The surface this binder covers is a largely greasy stretch of loops and strands, edged with lysine and arginine. It belongs to a type II toxin-antitoxin system HicA family toxin from Macrococcus, and the binder is a nanobody.

Target sequence: MRKNFRQIRRILLKNGFIEMPKRGKGGHIMFFNPVTKRKLTLPSHSKDVGVGLEKEIWKQAGLDDQNL

Starting nanobody: QVQLQESGGGLVQAGGSLRLSCAASGSISGLFFIGWYRQAPGKQRELVAHSDRNNKKTYADSVKGRFTISRDNAKNTVYLQMNSLKPEDTAVYYCNAVDRLGDDDFDVYWGQGTQVTVSS

Modelled complex:
Amino acid sequence: MRKNFRQIRRILLKNGFIEMPKRGKGGHIMFFNPVTKRKLTLPSHSKDVGVGLEKEIWKQAGLDDQNL
Amino acid sequence: QVQLQESGGGLVQAGGSLRLSCAASGSISGLFFIGWYRQAPGKQRELVAHSDRNNKKTYADSVKGRFTISRDNAKNTVYLQMNSLKPEDTAVYYCNAVDRLGDDDFDVYWGQGTQVTVSS
Repeated sequence: MRKNFRQIRRILLKNGFIEMPKRGKGGHIMFFNPVTKRKLTLPSHSKDVGVGLEKEIWKQAGLDDQNL
Repeated sequence: QVQLQESGGGLVQAGGSLRLSCAASGSISGLFFIGWYRQAPGKQRELVAHSDRNNKKTYADSVKGRFTISRDNAKNTVYLQMNSLKPEDTAVYYCNAVDRLGDDDFDVYWGQGTQVTVSS
């Protein structure tokens, strides 16, 4: 089951990540967790995120991807 | 380096209010983010509220409408006004500051924490 960007963002925020403002003209949004110091960058759009990218997101976020 | 010191925690009855303060040892006007996390026993430290340098505020869903973050750059202090407190708000509250040194380079600062206990 694929998730859209909004659903992924909600999970990241719930798990302690903060959404960083864009720097310059990028179409990417960085998320940073000040507790774990983990960071990841996502394209900013509402389209579905591919299963491979979603798995990589959870790995980089340090989250159990089994509860997806 | 920024040092952070929280104050204003204590014991309060459910439905009551508290105001937490976080005094910084340096200017907060240039900090990328400043805000509050909390940690209950046996749980992960979780985001409560933060403010970026443009004063855009983000709140955890569990505190929206009850908690308000604000900052006073002249006093290098950030506040958390906590209203309508519930027993589930019981936690150690930590002040957090984040400075962005580069695209992927961040400094993170934490205070020592202040206990908030909400009784029935």

Residues are numbered sequentially along each chain, without an antibody numbering scheme. All structures and outcomes here are computed by a model: plausible, but never checked by measurement.

The first candidate makes F33V in CDR1 and V98Y in CDR3, and it underperforms the starting design in silico. Tyrosine extends position 98's reach to target I18 and M20, but the short valine at 33 lets go of target M20 and P21. The added bulk apparently does not make up for that retreat.

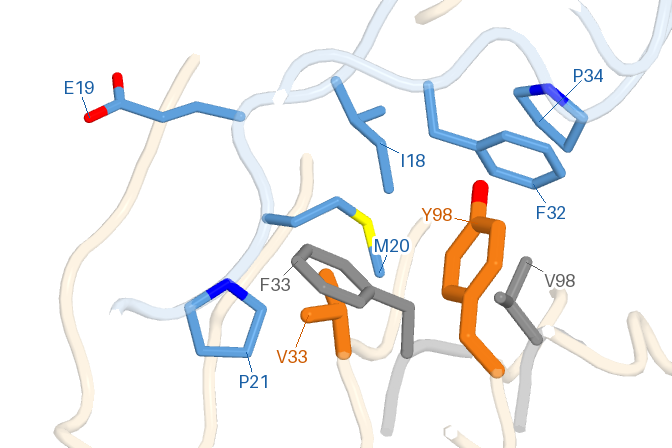
V98Y and F33V near target I18, M20, P21 and F32, with old side chains gray, new ones orange and target residues blue. In every panel, a dashed line is a polar contact in that particular model; the description keeps to bonds found in a majority of the models.

Combining D52P in CDR2 with V98A and R100E in CDR3 is computed to be strongly unfavorable. Glutamate replaces a like-charge encounter with target R23 by a salt bridge, but binder D103 loses its own bridge to that arginine. Alanine gives up valine's hold on target F32 and P34, and proline loses a faint contact with target P21.

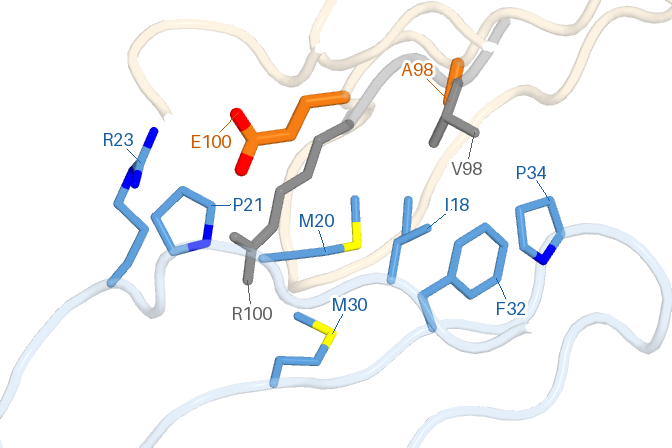
R100E and V98A with target R23, F32 and P34.

With V98A, D104V and F106L, all in CDR3, the nanobody is expected to be a weaker binder. Leucine keeps target M20 and F32 but misses M30 and K39, which phenylalanine reached. Valine at 104 meets target M30 but loses a backbone hydrogen bond to K39, alanine only grazes target I18, and the binder shifts.

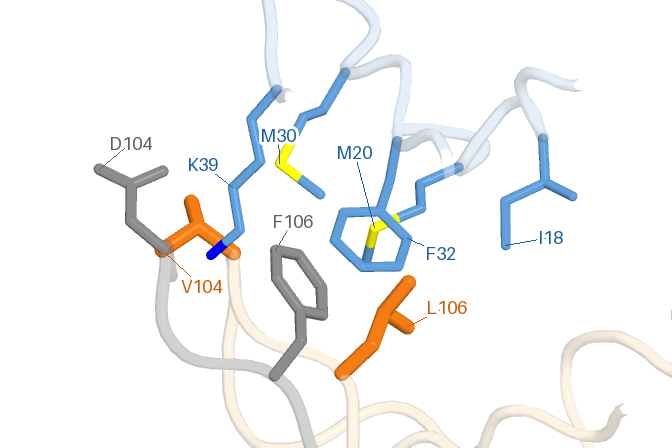
F106L and D104V with target M20, M30, F32 and K39.

The calculation disfavors the next set, F32Y in CDR1 with D52E and F106W. Tryptophan touches the same target residues as phenylalanine, and glutamate barely reaches target E19. Binder positions 32 and 33 both lose target P21, so the larger side chains may be displacing CDR1.

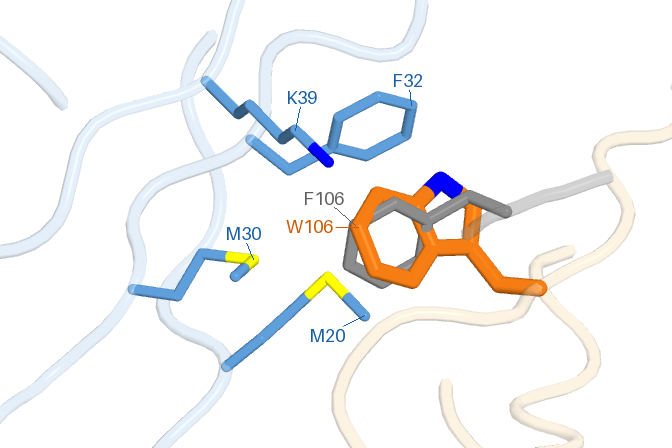
F106W among target M20, M30, F32 and K39.

N96W and F106Y, both in CDR3, are predicted to destabilize the complex severely. No reliable binding arrangement emerges, so there are no new contacts to read. Crowding beside target P34 or a hydroxyl on the greasy patch under binder 106 could be responsible.

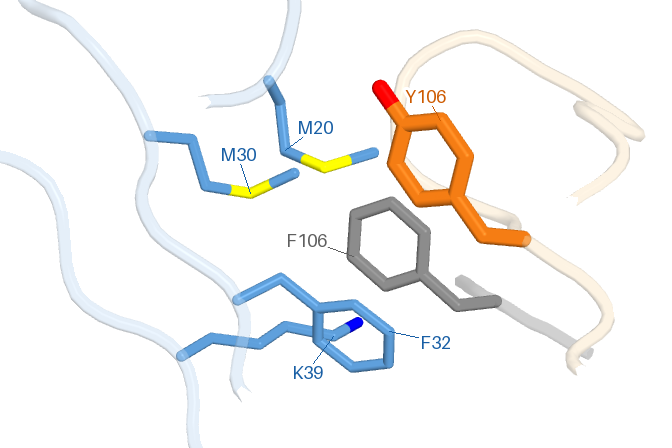
F106Y with target M20, M30, F32 and K39.

A candidate with N96Y, R100K and D103Y in CDR3 performs about as well as the start in silico. Tyrosine at 103 rests against target R23 in place of the salt bridge, while lysine keeps a positive charge nearby. Tyrosine at 96 settles on target P34, but binder V98 loses its contacts, so gains and losses may cancel.

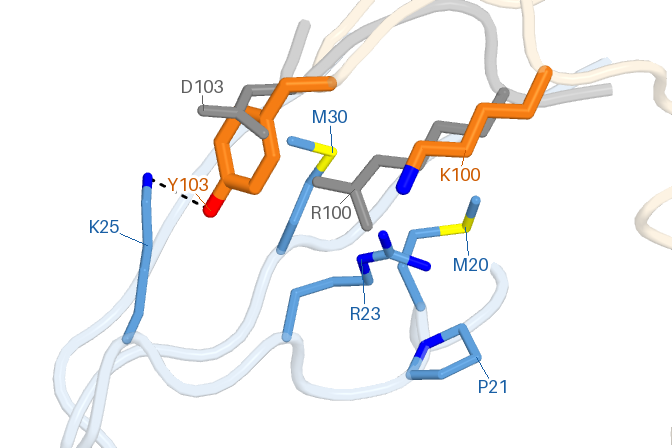
D103Y and R100K with target R23 and its neighbors.

D104T, F106L and V108E in CDR3 together give what is expected to be a weaker binder. Leucine keeps the contacts of position 106 this time, but threonine loses the backbone hydrogen bond. Glutamate bridges to target K37 while abandoning F32 and P34, and the binder moves. Charge seems a poor trade for valine's nonpolar contact.

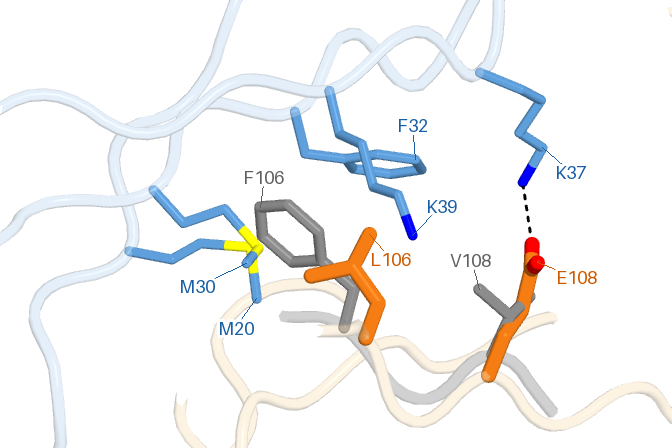
F106L and V108E with target M20, M30, F32, K37 and K39, the old binder laid onto the new pose.

Next come F32L, F33Y and the CDR3 change G102F, which are computed to be unfavorable. Leucine preserves its contacts, tyrosine swaps target P21 for a hydrogen bond to the backbone of E19, and the new phenylalanine finds no lasting partner. The cost may lie in the framework, where binder Y37 loses its hydrogen bond to target G16 and L47 leaves target I18.

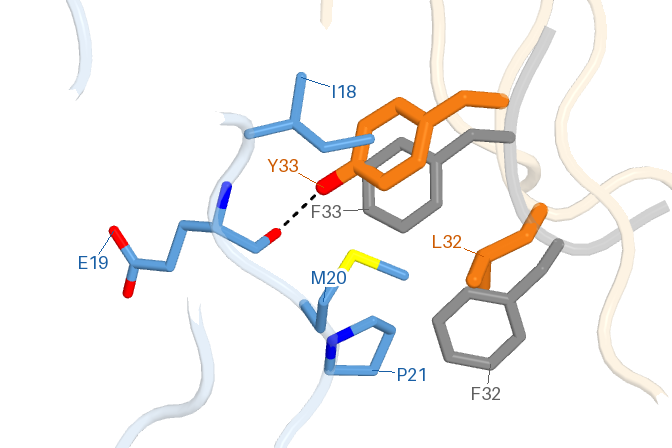
F33Y and F32L beside target I18, E19, M20 and P21.

F32W, D103G and F106A are disfavored by the calculation. Tryptophan still covers target M20 and P21, but glycine cannot bridge to R23, and alanine reaches only target F32. The same framework contacts disappear, and a new salt bridge from binder D105 to target K39 does not rescue the design.

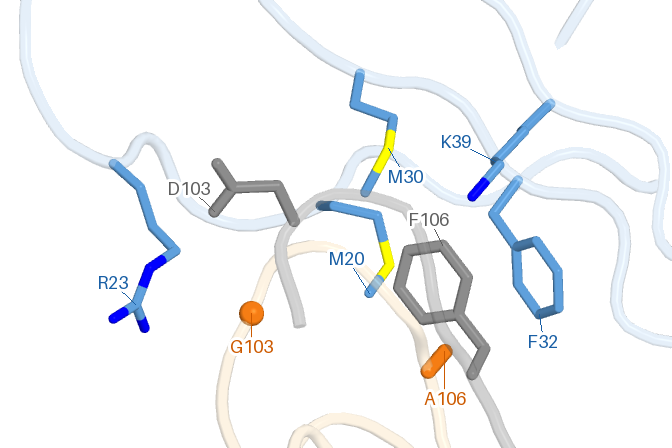
F106A and D103G with target M20, R23, M30, F32 and K39.

The candidate carrying F33I, D103E and F106L underperforms in silico. Isoleucine holds only target I18, leucine only target F32, and glutamate brushes R23 without a salt bridge. Target M20 thus loses cover from both CDR1 and CDR3, a likely cost for so greasy a side chain.

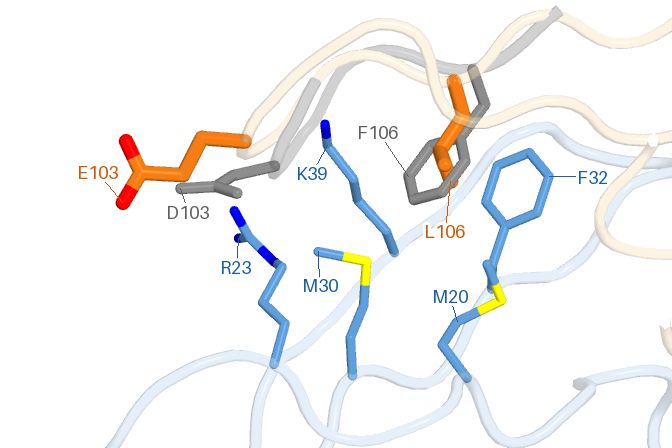
F106L and D103E with target M20, R23, M30, F32 and K39.

F33L, the CDR2 change H50V and D103W are predicted to stabilize the complex, and all three carry forward into the best design so far. Leucine keeps target I18 and M20, whereas valine and isoleucine at 33 had lost M20. Valine at 50 touches target I18 more lightly than histidine did, and binder T58 gains target L13. Tryptophan trades the salt bridge for contact with target R23 and M30, plausibly because a flat ring suits both arginine and methionine. No single change can take the credit.

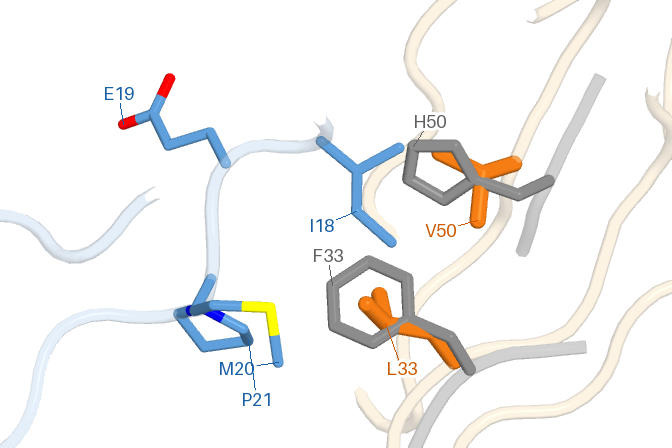
F33L and H50V beside target I18, E19, M20 and P21.

On this new background, F32M, V98W and W103Q are expected to make a much weaker binder. Glutamine has no steady partner where tryptophan covered target R23 and M30, and methionine misses target P21. The tryptophan at 98 adds target M20, though its bulk may pry at the surrounding fit, as binder T58 leaves target L13.

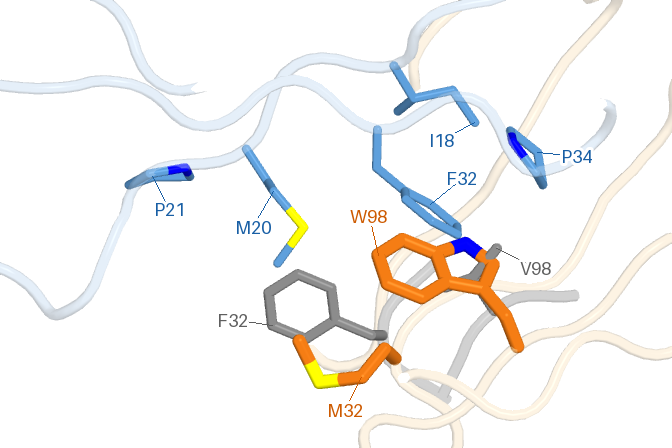
V98W and F32M with target I18, M20, P21, F32 and P34.

The calculation strongly disfavors L33F, V108R and T58I in CDR2. The model cannot place this binder with confidence. Previously, threonine lay against target L13 and valine against target F32, P34 and K37. An arginine next to that lysine is a reasonable suspect, though it is not tested alone.

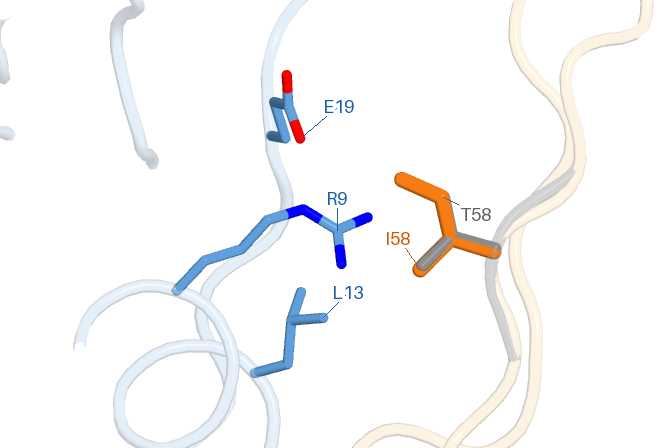
T58I near target R9, L13 and E19, the variant laid onto the earlier design's pose.

V50H with V108E is computed to be highly unfavorable. Again no dependable complex forms. Histidine was compatible with target I18 in the starting design, so suspicion leans toward glutamate, which puts a charge where valine met target F32 and P34.

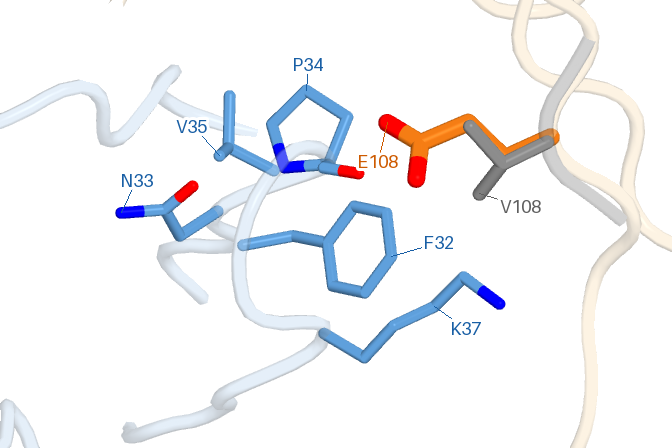
V108E near target F32, P34 and K37, the variant laid onto the earlier design's pose.

The pair F32M and W103F outperforms the best design so far in silico, and both changes are kept. Methionine covers target M20 and P21 as phenylalanine did, while the smaller ring at 103 stays on target R23 and gives up M30. These contacts do not explain the gain. The result does suggest that methionine alone was not behind the earlier setback with V98W and W103Q.

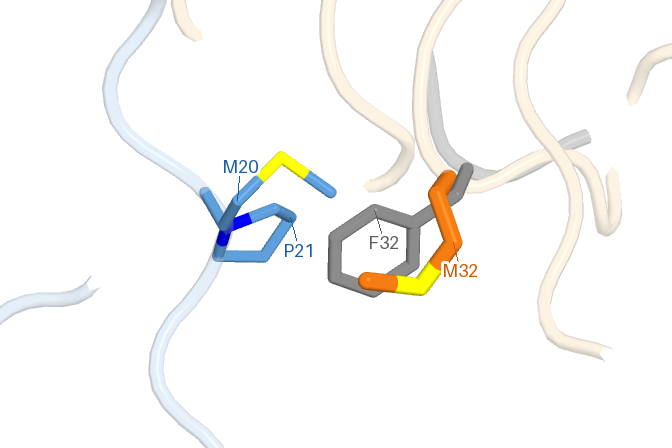
F32M beside target M20 and P21.

K56T in CDR2, joined by V98I and V108D, is predicted to destabilize the complex greatly. Threonine forfeits lysine's salt bridge to target E19, and isoleucine loses target P34. Aspartate bridges to target K37 but leaves F32 and P34, as glutamate did earlier. The binder shifts, and its Y37 loses the hydrogen bond to target G16.

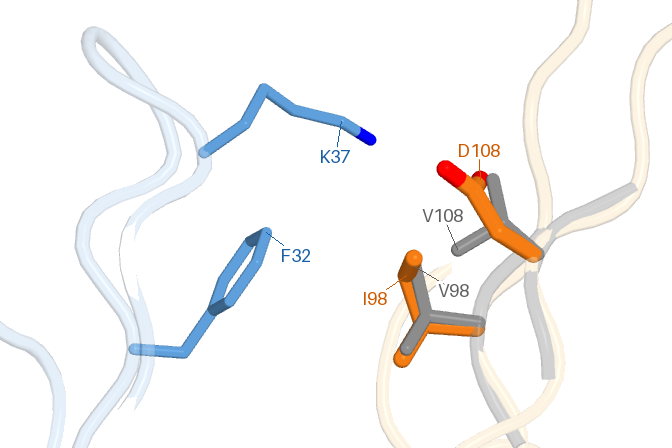
V98I and V108D with target F32 and K37, the old binder laid onto the new pose.

L33F with F103L is neither favored nor disfavored by the calculation. Phenylalanine at 33 regains target P21 as binder D52 loses it, and leucine at 103 only skims target R23. Position 33 appears to accept either leucine or phenylalanine, and the best design so far stands.

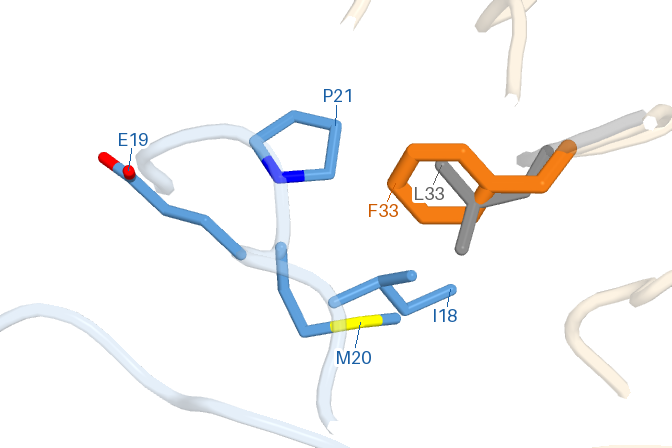
L33F beside target I18, E19, M20 and P21.

F103E and D104T leave the predicted stability essentially unchanged, and neither is kept. Glutamate replaces ring contact with a salt bridge to target R23, and binder D105 gains a bridge to target K39. Threonine preserves the hydrogen bond to that lysine, which uses the binder's backbone. Extra charge pairing seems to buy little here.

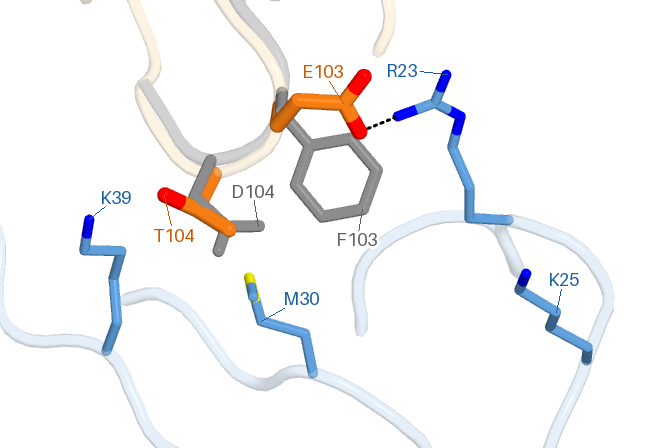
D104T and F103E with target R23, K25, M30 and K39.

The best design overall differs from the start by F32M, F33L, H50V and D103F. It is expected to be a stronger binder than the start, with moderate confidence in the modelled interface.

Final nanobody: QVQLQESGGGLVQAGGSLRLSCAASGSISGLMLIGWYRQAPGKQRELVAVSDRNNKKTYADSVKGRFTISRDNAKNTVYLQMNSLKPEDTAVYYCNAVDRLGFDDFDVYWGQGTQVTVSS

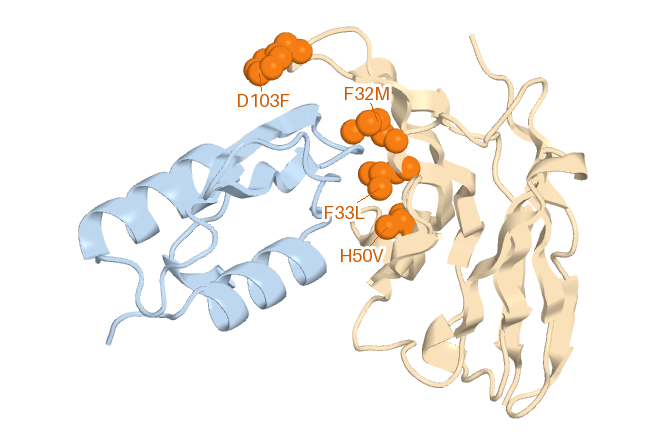
The final complex, target pale blue and binder pale orange, with side chains that differ from the start as orange spheres.

What the predictions favor against this target is well-fitted nonpolar cover. In CDR3, that means phenylalanine at 106 over target M20, M30, F32 and K39, and valines at 98 and 108 against target F32 and P34. Every candidate altering one of these underperforms, though always with other changes alongside. In CDR1, they favor methionine at 32 on target M20 and P21, and leucine or phenylalanine at 33 spanning target I18 and M20. Binder Y37, R45, L47, V50 and W110 complete the cover over target G16, I18, P34 and V35.

Around this core, the favored design keeps salt bridges from binder K56 to target E19 and from D61 to target R10, plus the backbone hydrogen bond from 104 to target K39. Position 103 is more permissive: aromatic rings against target R23 appear in both improvements, but leucine and glutamate can hold level. The predictions argue against charge at 108, resizing 98 or 106, and valine or isoleucine at 33, and they do not reward a new salt bridge that costs contact with the greasy core.